Target, the bacterial ribonuclease VapC: MSGLKYILDTNIIIGLLKANPTAIALAESVRLDLGECAISQITRMELLGCKGISEAEESSIHQFLACCVVLMIDETVECEAIRFRKHSSLKLPDAIIAATAQVHNLNLLSLDERLVSQYERAVKDNR

Starting binder, a 74-residue minibinder: DRERFRNALYLMALFLRNGQSKGDAVQIFKEALEFARENGLIDFTPEEIEELARKFEGMSEEELERFVEEIRRQ

Predicted starting complex, target first:
Amino acid sequence: MSGLKYILDTNIIIGLLKANPTAIALAESVRLDLGECAISQITRMELLGCKGISEAEESSIHQFLACCVVLMIDETVECEAIRFRKHSSLKLPDAIIAATAQVHNLNLLSLDERLVSQYERAVKDNR
Amino acid sequence: DRERFRNALYLMALFLRNGQSKGDAVQIFKEALEFARENGLIDFTPEEIEELARKFEGMSEEELERFVEEIRRQ
């Protein structure tokens, strides 16, 4: 069916594109394959909507996105994001990412350890 | 420094393995090193970065993947 394993947030994608040591180490630790990666539609909006982005940076973002599957915020994701908002302290963008991860059965890969902890806790509590 | 160079190579290989052309993957490598240079994180000159990019462009994809894998093992 789907070979997707991970959903990436904005911060890990930026970290990877800038060869940030923490981001690279995380990718190495899971033997990351971009063909197994998804990103939320909200993440694409955050990346491309960044103020002051150079043409070179925008091109790099587009190349990264071409390797991944962009998952849309459909009604199923919306319903789950509403549930996450009601039952956790996640802010709306994070709730959308968490909902997308849950709907598509994906592991969240993020440099924000607090977000990862909140997501893992919320998934346990909601299920 | 050596860590940033290794990490830029890893990033290039990641794109190659995911169907990106050699030219696009080398461009990703160049941009990662340029970011590091502009922020004082490595000592490479712009000319050295271009020379590395030309060297990688001149390798076959197979040669380049082998080179990156060799560096990763170190």

The site was a largely helical patch of the target. It included a nonpolar stretch formed by Leu16, Leu17, Ile24, Leu34, Phe64 and Cys67, a loop carrying Ala19, and polar residues such as Lys18, Glu28, Ser60 and Gln63. The starting binder laid its first two helices across this patch. From helix 1, Tyr10 lay against the target's Ile24, Ala27 and Glu28, while Leu11, Leu14 and Phe15 met the leucines and Phe64. From helix 2, Ile28 rested on the target's Ser60 and Gln63, Glu31 on Ala56, and Phe35 on Lys18.

All structures and changes in binding described here were computed, and none was confirmed by measurement. Each variant was made from the best design up to that point, called the parent, and was compared with it. Every mutation was in the binder.

The first variant combined Ala8 to Tyr with Phe15 to Met, and its predicted binding was far weaker than the parent's. Ala8 had only grazed the target's Ala19, whereas Phe15 had been seated against Leu17, Gln63 and Phe64. The variant could not be placed reliably on the target, so its new contacts were unknown. Crowding from the tyrosine and loss of the flat phenylalanine ring were both plausible causes, and this variant could not separate them.

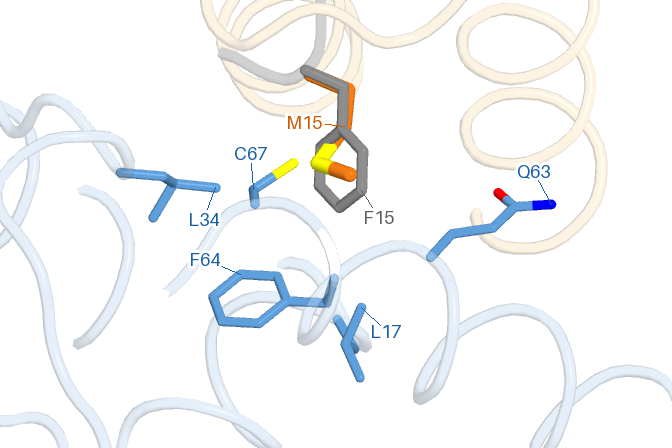
Phe15 to Met near the target's Leu17, Leu34, Gln63, Phe64 and Cys67, with the old side chain in gray, the new one in orange and target residues in blue. Dashes in these pictures mark polar contacts in a single prediction; only those that persist from model to model count as bonds in the text.

After Glu3 to Ser and Glu31 to Gln, the binder was predicted to hold the target about as tightly as the parent did. The short serine gave up the contact that Glu3 had made with the target's Pro21. Gln31 stayed against Ala56 and added a hydrogen bond to the target's Ser60. Either both changes mattered little or a gain offset a loss. Neither mutation was kept.

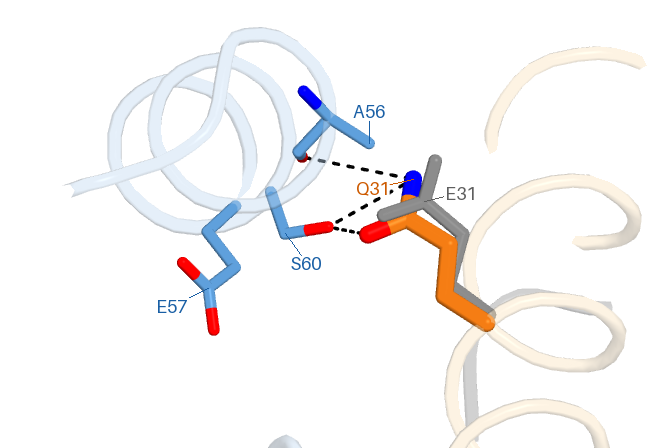
Glu31 to Gln beside the target's Ala56, Glu57 and Ser60.

Leu14 to Val was computed to bind worse than the parent. Both side chains touched the target's Leu34, so no lost partner explained the decline. Valine is shorter and less suited to a helix than leucine, and it may have filled the same space less well. Leu14 stayed.

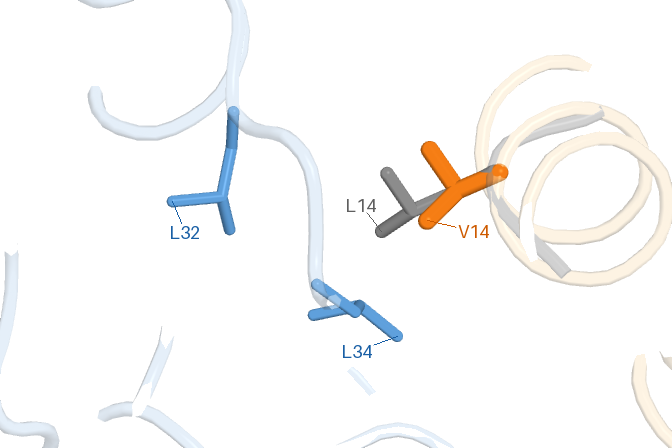
Leu14 to Val beside the target's Leu32 and Leu34.

With Glu31 to Asn in place, the modelled hold on the target tightened. Where the glutamate had simply leaned on the target's Ala56, the asparagine formed hydrogen bonds to the Ala56 backbone and to Ser60. An amide can donate to a backbone carbonyl, which a charged carboxylate cannot. Glutamine had also reached Ser60, in a variant with no net gain, so the shorter length of asparagine probably mattered too. Elsewhere, the binder's Asn18 lost its hydrogen bond to the backbone of the target's Leu34. This variant became the parent.

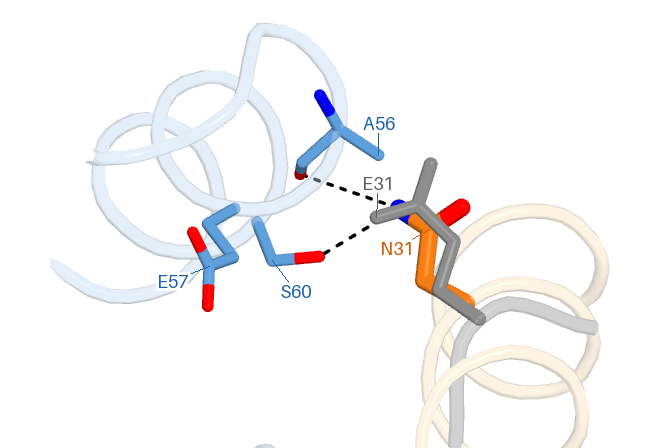
Glu31 to Asn beside the target's Ala56, Glu57 and Ser60.

For the Leu11 to Val variant, predicted binding was weaker than the parent's. Leu11 had sat firmly against the target's Leu16 and Leu17, but valine only brushed Leu16, Ala19 and Ile24. Being nonpolar was apparently not enough at this position, where the side chain also needed the length to reach the leucine pair. The mutation was dropped.

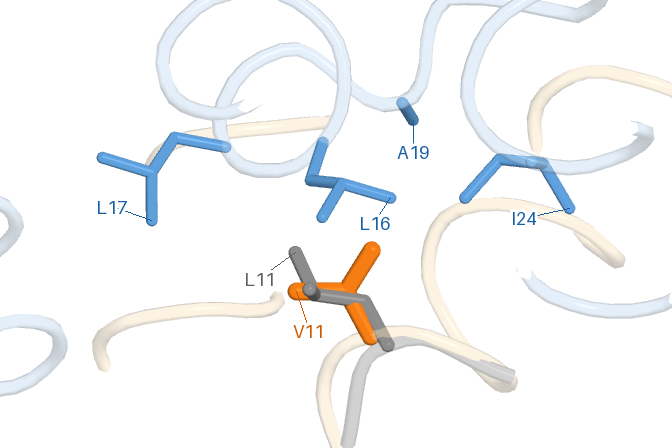
Leu11 to Val among the target's Leu16, Leu17, Ala19 and Ile24.

Once Asn18 to Ala and Ala36 to Arg were introduced together, the binder was expected to grip more tightly than the parent. Ala18 kept the asparagine's contacts with the target's Leu34 and Cys67, though it could not keep the hydrogen bond to the Gly35 backbone. On helix 2, Ala36 had made no lasting contact, while Arg36 lay against the target's Ala19 and hydrogen-bonded to the backbone of Lys18 and Ala19. Arginine's long side chain and donor-rich tip are well suited to exposed backbone carbonyls.

The binder's Asp24 also gained a backbone hydrogen bond to the target's Gln63, and Asn31 lost its bond to Ala56 while keeping the one to Ser60. The gain could not be assigned to either mutation from this variant alone. Both were carried forward, with Asn31, in the new parent.

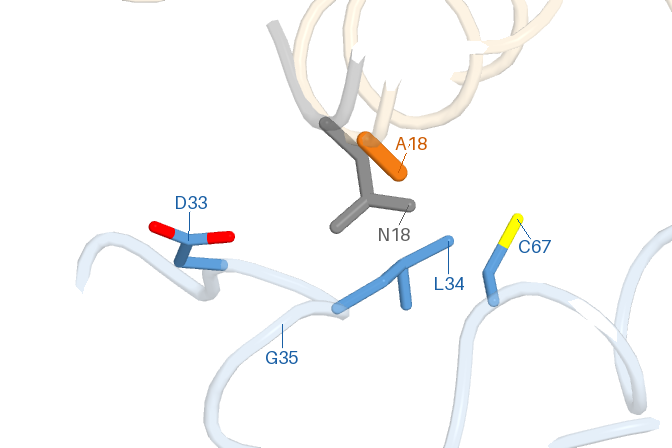
Asn18 to Ala beside the target's Asp33, Leu34, Gly35 and Cys67.

Against this parent, Ile28 to Ala was predicted to be far worse. Ile28 had covered the target's Ser60 and Gln63, and alanine kept only a faint contact with Gln63. The binder's Gln20 moved against Gln63, and Arg36 no longer rested on the target's Ala19. Although the isoleucine's partners were polar, their carbon atoms offered a surface to pack on, and removing its bulk probably left a gap under helix 2. Ile28 was retained.

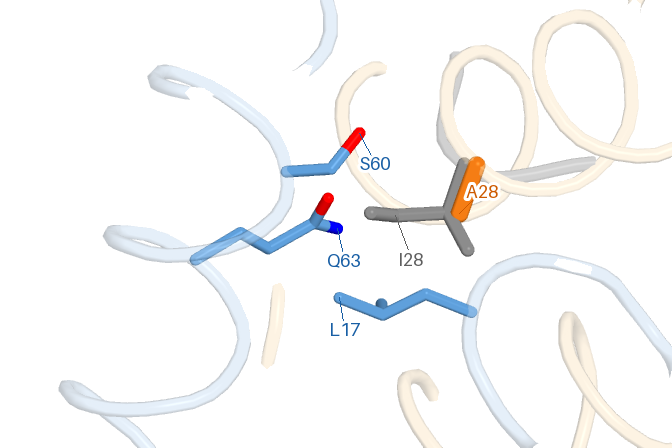
Ile28 to Ala near the target's Leu17, Ser60 and Gln63.

With both Asp24 to Ala and Phe29 to Trp, the predicted hold loosened. Position 24 lost its backbone hydrogen bond to the target's Gln63 and was left just skimming that residue, and the binder's Ala32 came to touch the target's Lys18. Neither phenylalanine nor tryptophan at position 29 made a lasting target contact. The lost bond might have contributed, as might a larger ring disturbing the binder's own packing. The parent was unchanged.

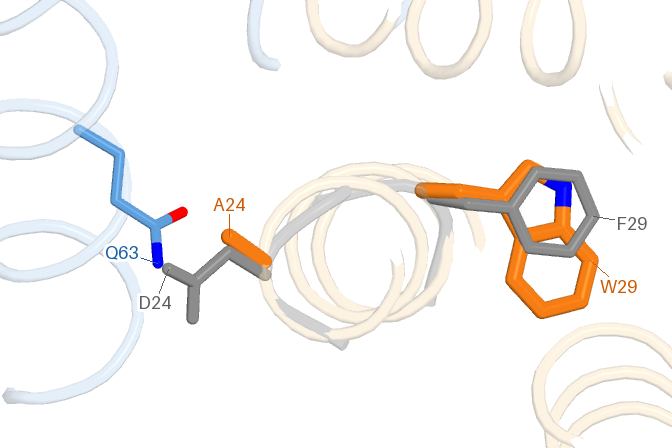
Asp24 to Ala and Phe29 to Trp, shown with the target's Gln63.

The variant carrying Asp1 to Ser and Leu41 to Asp had predicted binding on par with the parent's. Both positions lay in loops and stayed clear of the target before and after. Arg36 lost its hydrogen bond to the backbone of the target's Ala19, with no evident net cost. The mutations were not adopted.

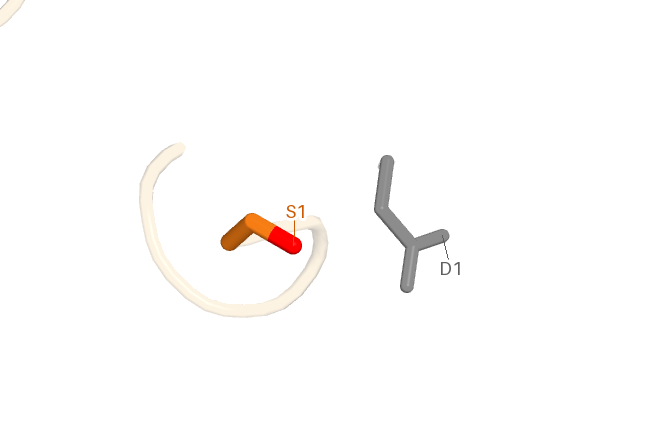
Asp1 to Ser, with the old binder laid onto the new pose and no target residue near enough to draw.

After Arg4 to Ala, the modelled grip was about as tight as the parent's. In the starting design Arg4 had touched the target's Pro21 and hydrogen-bonded to the Lys18 backbone, but in this parent it no longer engaged the target, and neither did the alanine. A salt bridge from the binder's Arg6 to the target's Glu28 also disappeared, which suggested that this exposed charge pair contributed little. The parent stood.

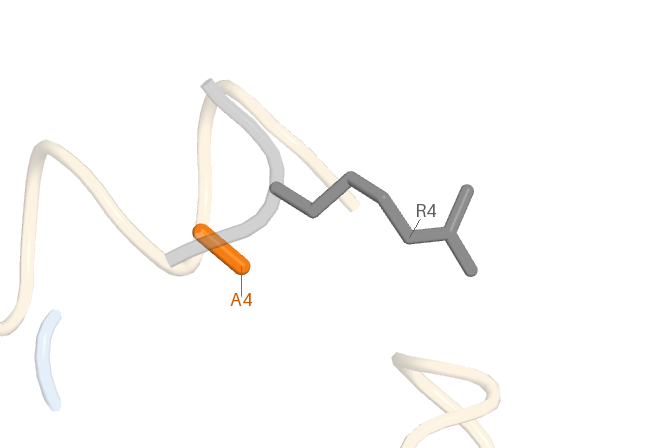
Arg4 to Ala, with the old binder superimposed on the new pose and no target residue close enough to show.

Phe15 to Tyr, paired with Asn31 to Gln, was computed to be far worse than the parent. Phe15 had nestled among the target's Leu17, Leu34, Gln63, Phe64 and Cys67. Tyrosine kept Gln63, Phe64 and Cys67 but lost both leucines, perhaps because its hydroxyl was hard to bury among them. Gln31 lost the hydrogen bond to the target's Ser60 and made only glancing contact with Ala56, Ser60 and Gln63. Glutamine had been tolerated in an earlier background, which pointed toward the tyrosine, but here it displaced a favorable asparagine, so both could have contributed. Neither was kept.

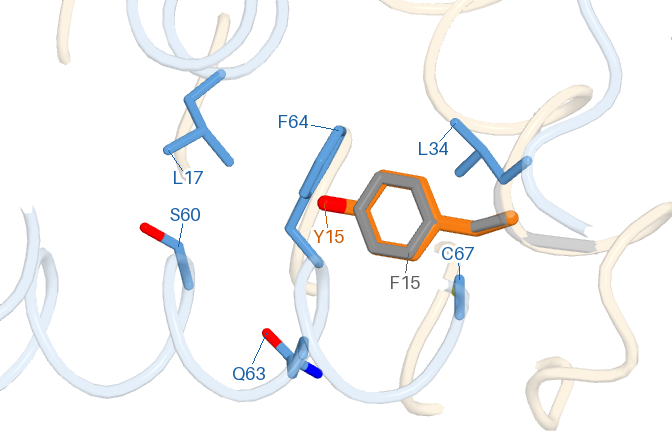
Phe15 to Tyr among the target's Leu17, Leu34, Ser60, Gln63, Phe64 and Cys67.

With Arg36 to Glu, the hold on the target was expected to slacken. The hydrogen bonds to the backbone of the target's Lys18 and Ala19 were gone, and the glutamate hardly reached either residue. A nearby lysine might seem to invite an acid, but the arginine had been using the backbone there, where carbonyls call for a donor. This single mutation supported a real role for Arg36, which stayed.

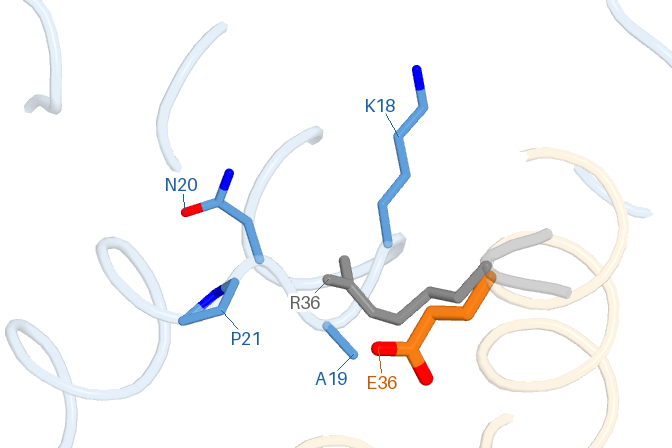
Arg36 to Glu beside the target's Lys18, Ala19, Asn20 and Pro21.

For Phe29 to Trp combined with Pro46 to Asp, predicted binding was far weaker than the parent's. Neither position, on helices 2 and 3 respectively, engaged the target before or after, and the only interface loss was the packing of Arg36 on the target's Ala19. The contacts did not explain so large a drop, which may have arisen within the binder's fold. The variant was set aside.

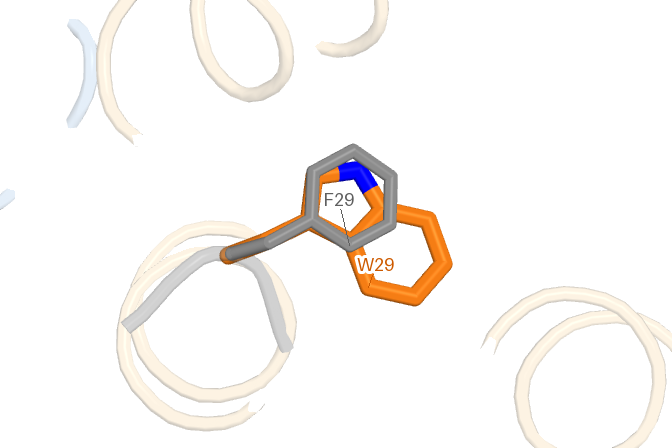
Phe29 to Trp, with no target residue near enough to draw.

After Ala8 to Tyr on its own, the binder was predicted to hold on more loosely than the parent. The tyrosine made fuller contact with the target's Ala19 than alanine had, but Arg36 lost its hydrogen bond to that residue's backbone. That bond had been lost before without a penalty, so crowding by the large ring seemed the likelier cause. More contact did not mean a better fit, and Ala8 remained.

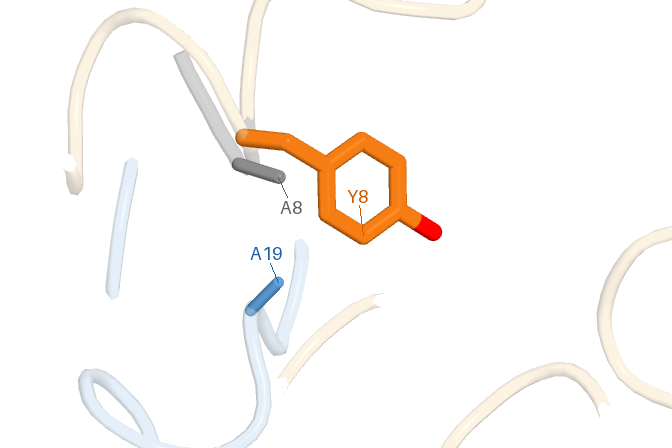
Ala8 to Tyr beside the target's Ala19.

Phe29 to Trp together with Leu52 to Met came out far worse than the parent in the prediction. Neither position had a lasting target contact. The Arg6 salt bridge to the target's Glu28 and the Arg36 bond to the Ala19 backbone were lost, though each had been dispensable in other variants. Trp29 had now fared poorly with three different partner mutations, which made it the common suspect, although it was never tested alone. The parent was retained.

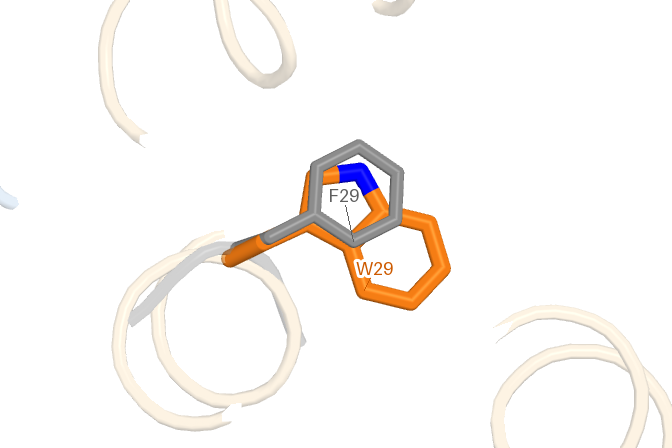
Phe29 to Trp, with no target residue within drawing range.

With Ala8 to Pro and Leu11 to Ala, the modelled hold loosened sharply. Pro8 settled against the target's Ala19, but Ala11 lost Leu17 and only grazed Leu16 and Ile24. The binder's Leu14 picked up contact with Leu16, while Arg36 lost both its bond to the target's Lys18 backbone and its packing on Ala19. Shortening Leu11 had already hurt when done alone, and a proline within helix 1 may have added distortion, since it cannot donate a backbone hydrogen bond. Both mutations were rejected.

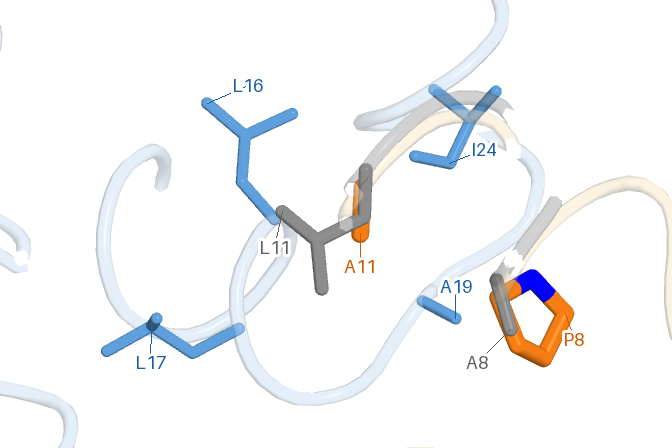
Leu11 to Ala and Ala8 to Pro near the target's Leu16, Leu17, Ala19 and Ile24.

The best design overall carried Asn18 to Ala, Glu31 to Asn and Ala36 to Arg. It was predicted to bind far better than the starting binder, and its interface was modelled with confidence.

Final binder: DRERFRNALYLMALFLRAGQSKGDAVQIFKNALEFRRENGLIDFTPEEIEELARKFEGMSEEELERFVEEIRRQ

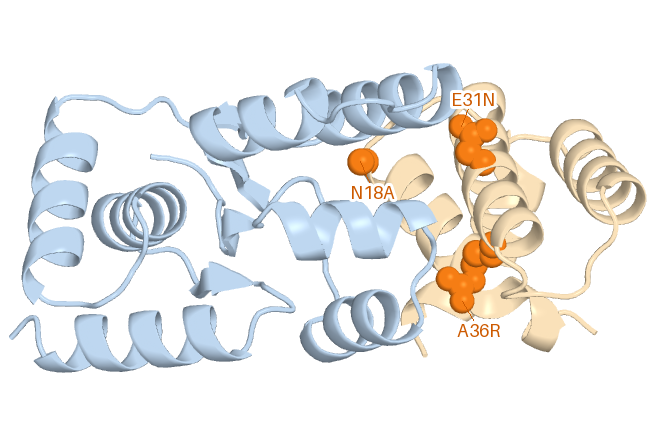
The whole final complex, with the target in pale blue, the binder in pale orange and the side chains that differ from the start as orange spheres.

For this target, the predictions favored full-sized nonpolar side chains at the center of the interface. These were the binder's Leu11 against the target's Leu16 and Leu17, Leu14 against Leu32 and Leu34, and Ile28 over Ser60 and Gln63. Shortening any of them weakened predicted binding, most severely at position 28. Phe15 also appeared important in the pocket around the target's Leu17, Leu34 and Phe64, though it was only ever replaced alongside another mutation. Tyr10 and Phe35 kept their contacts but were not tested.

Around that center, the predictions favored hydrogen-bond donors of the proper reach: a short amide at position 31 for the target's Ser60, and arginine at position 36 for the backbone of Lys18 and Ala19. Alanine was accommodated at position 18, and changes at positions 1, 3, 4 and 41 appeared in variants with little net effect. The predictions argued against an acid at position 31 or 36, a bulky ring at position 8 and, less certainly, proline within helix 1 or tryptophan at position 29, even though position 29 made no lasting contact with the target.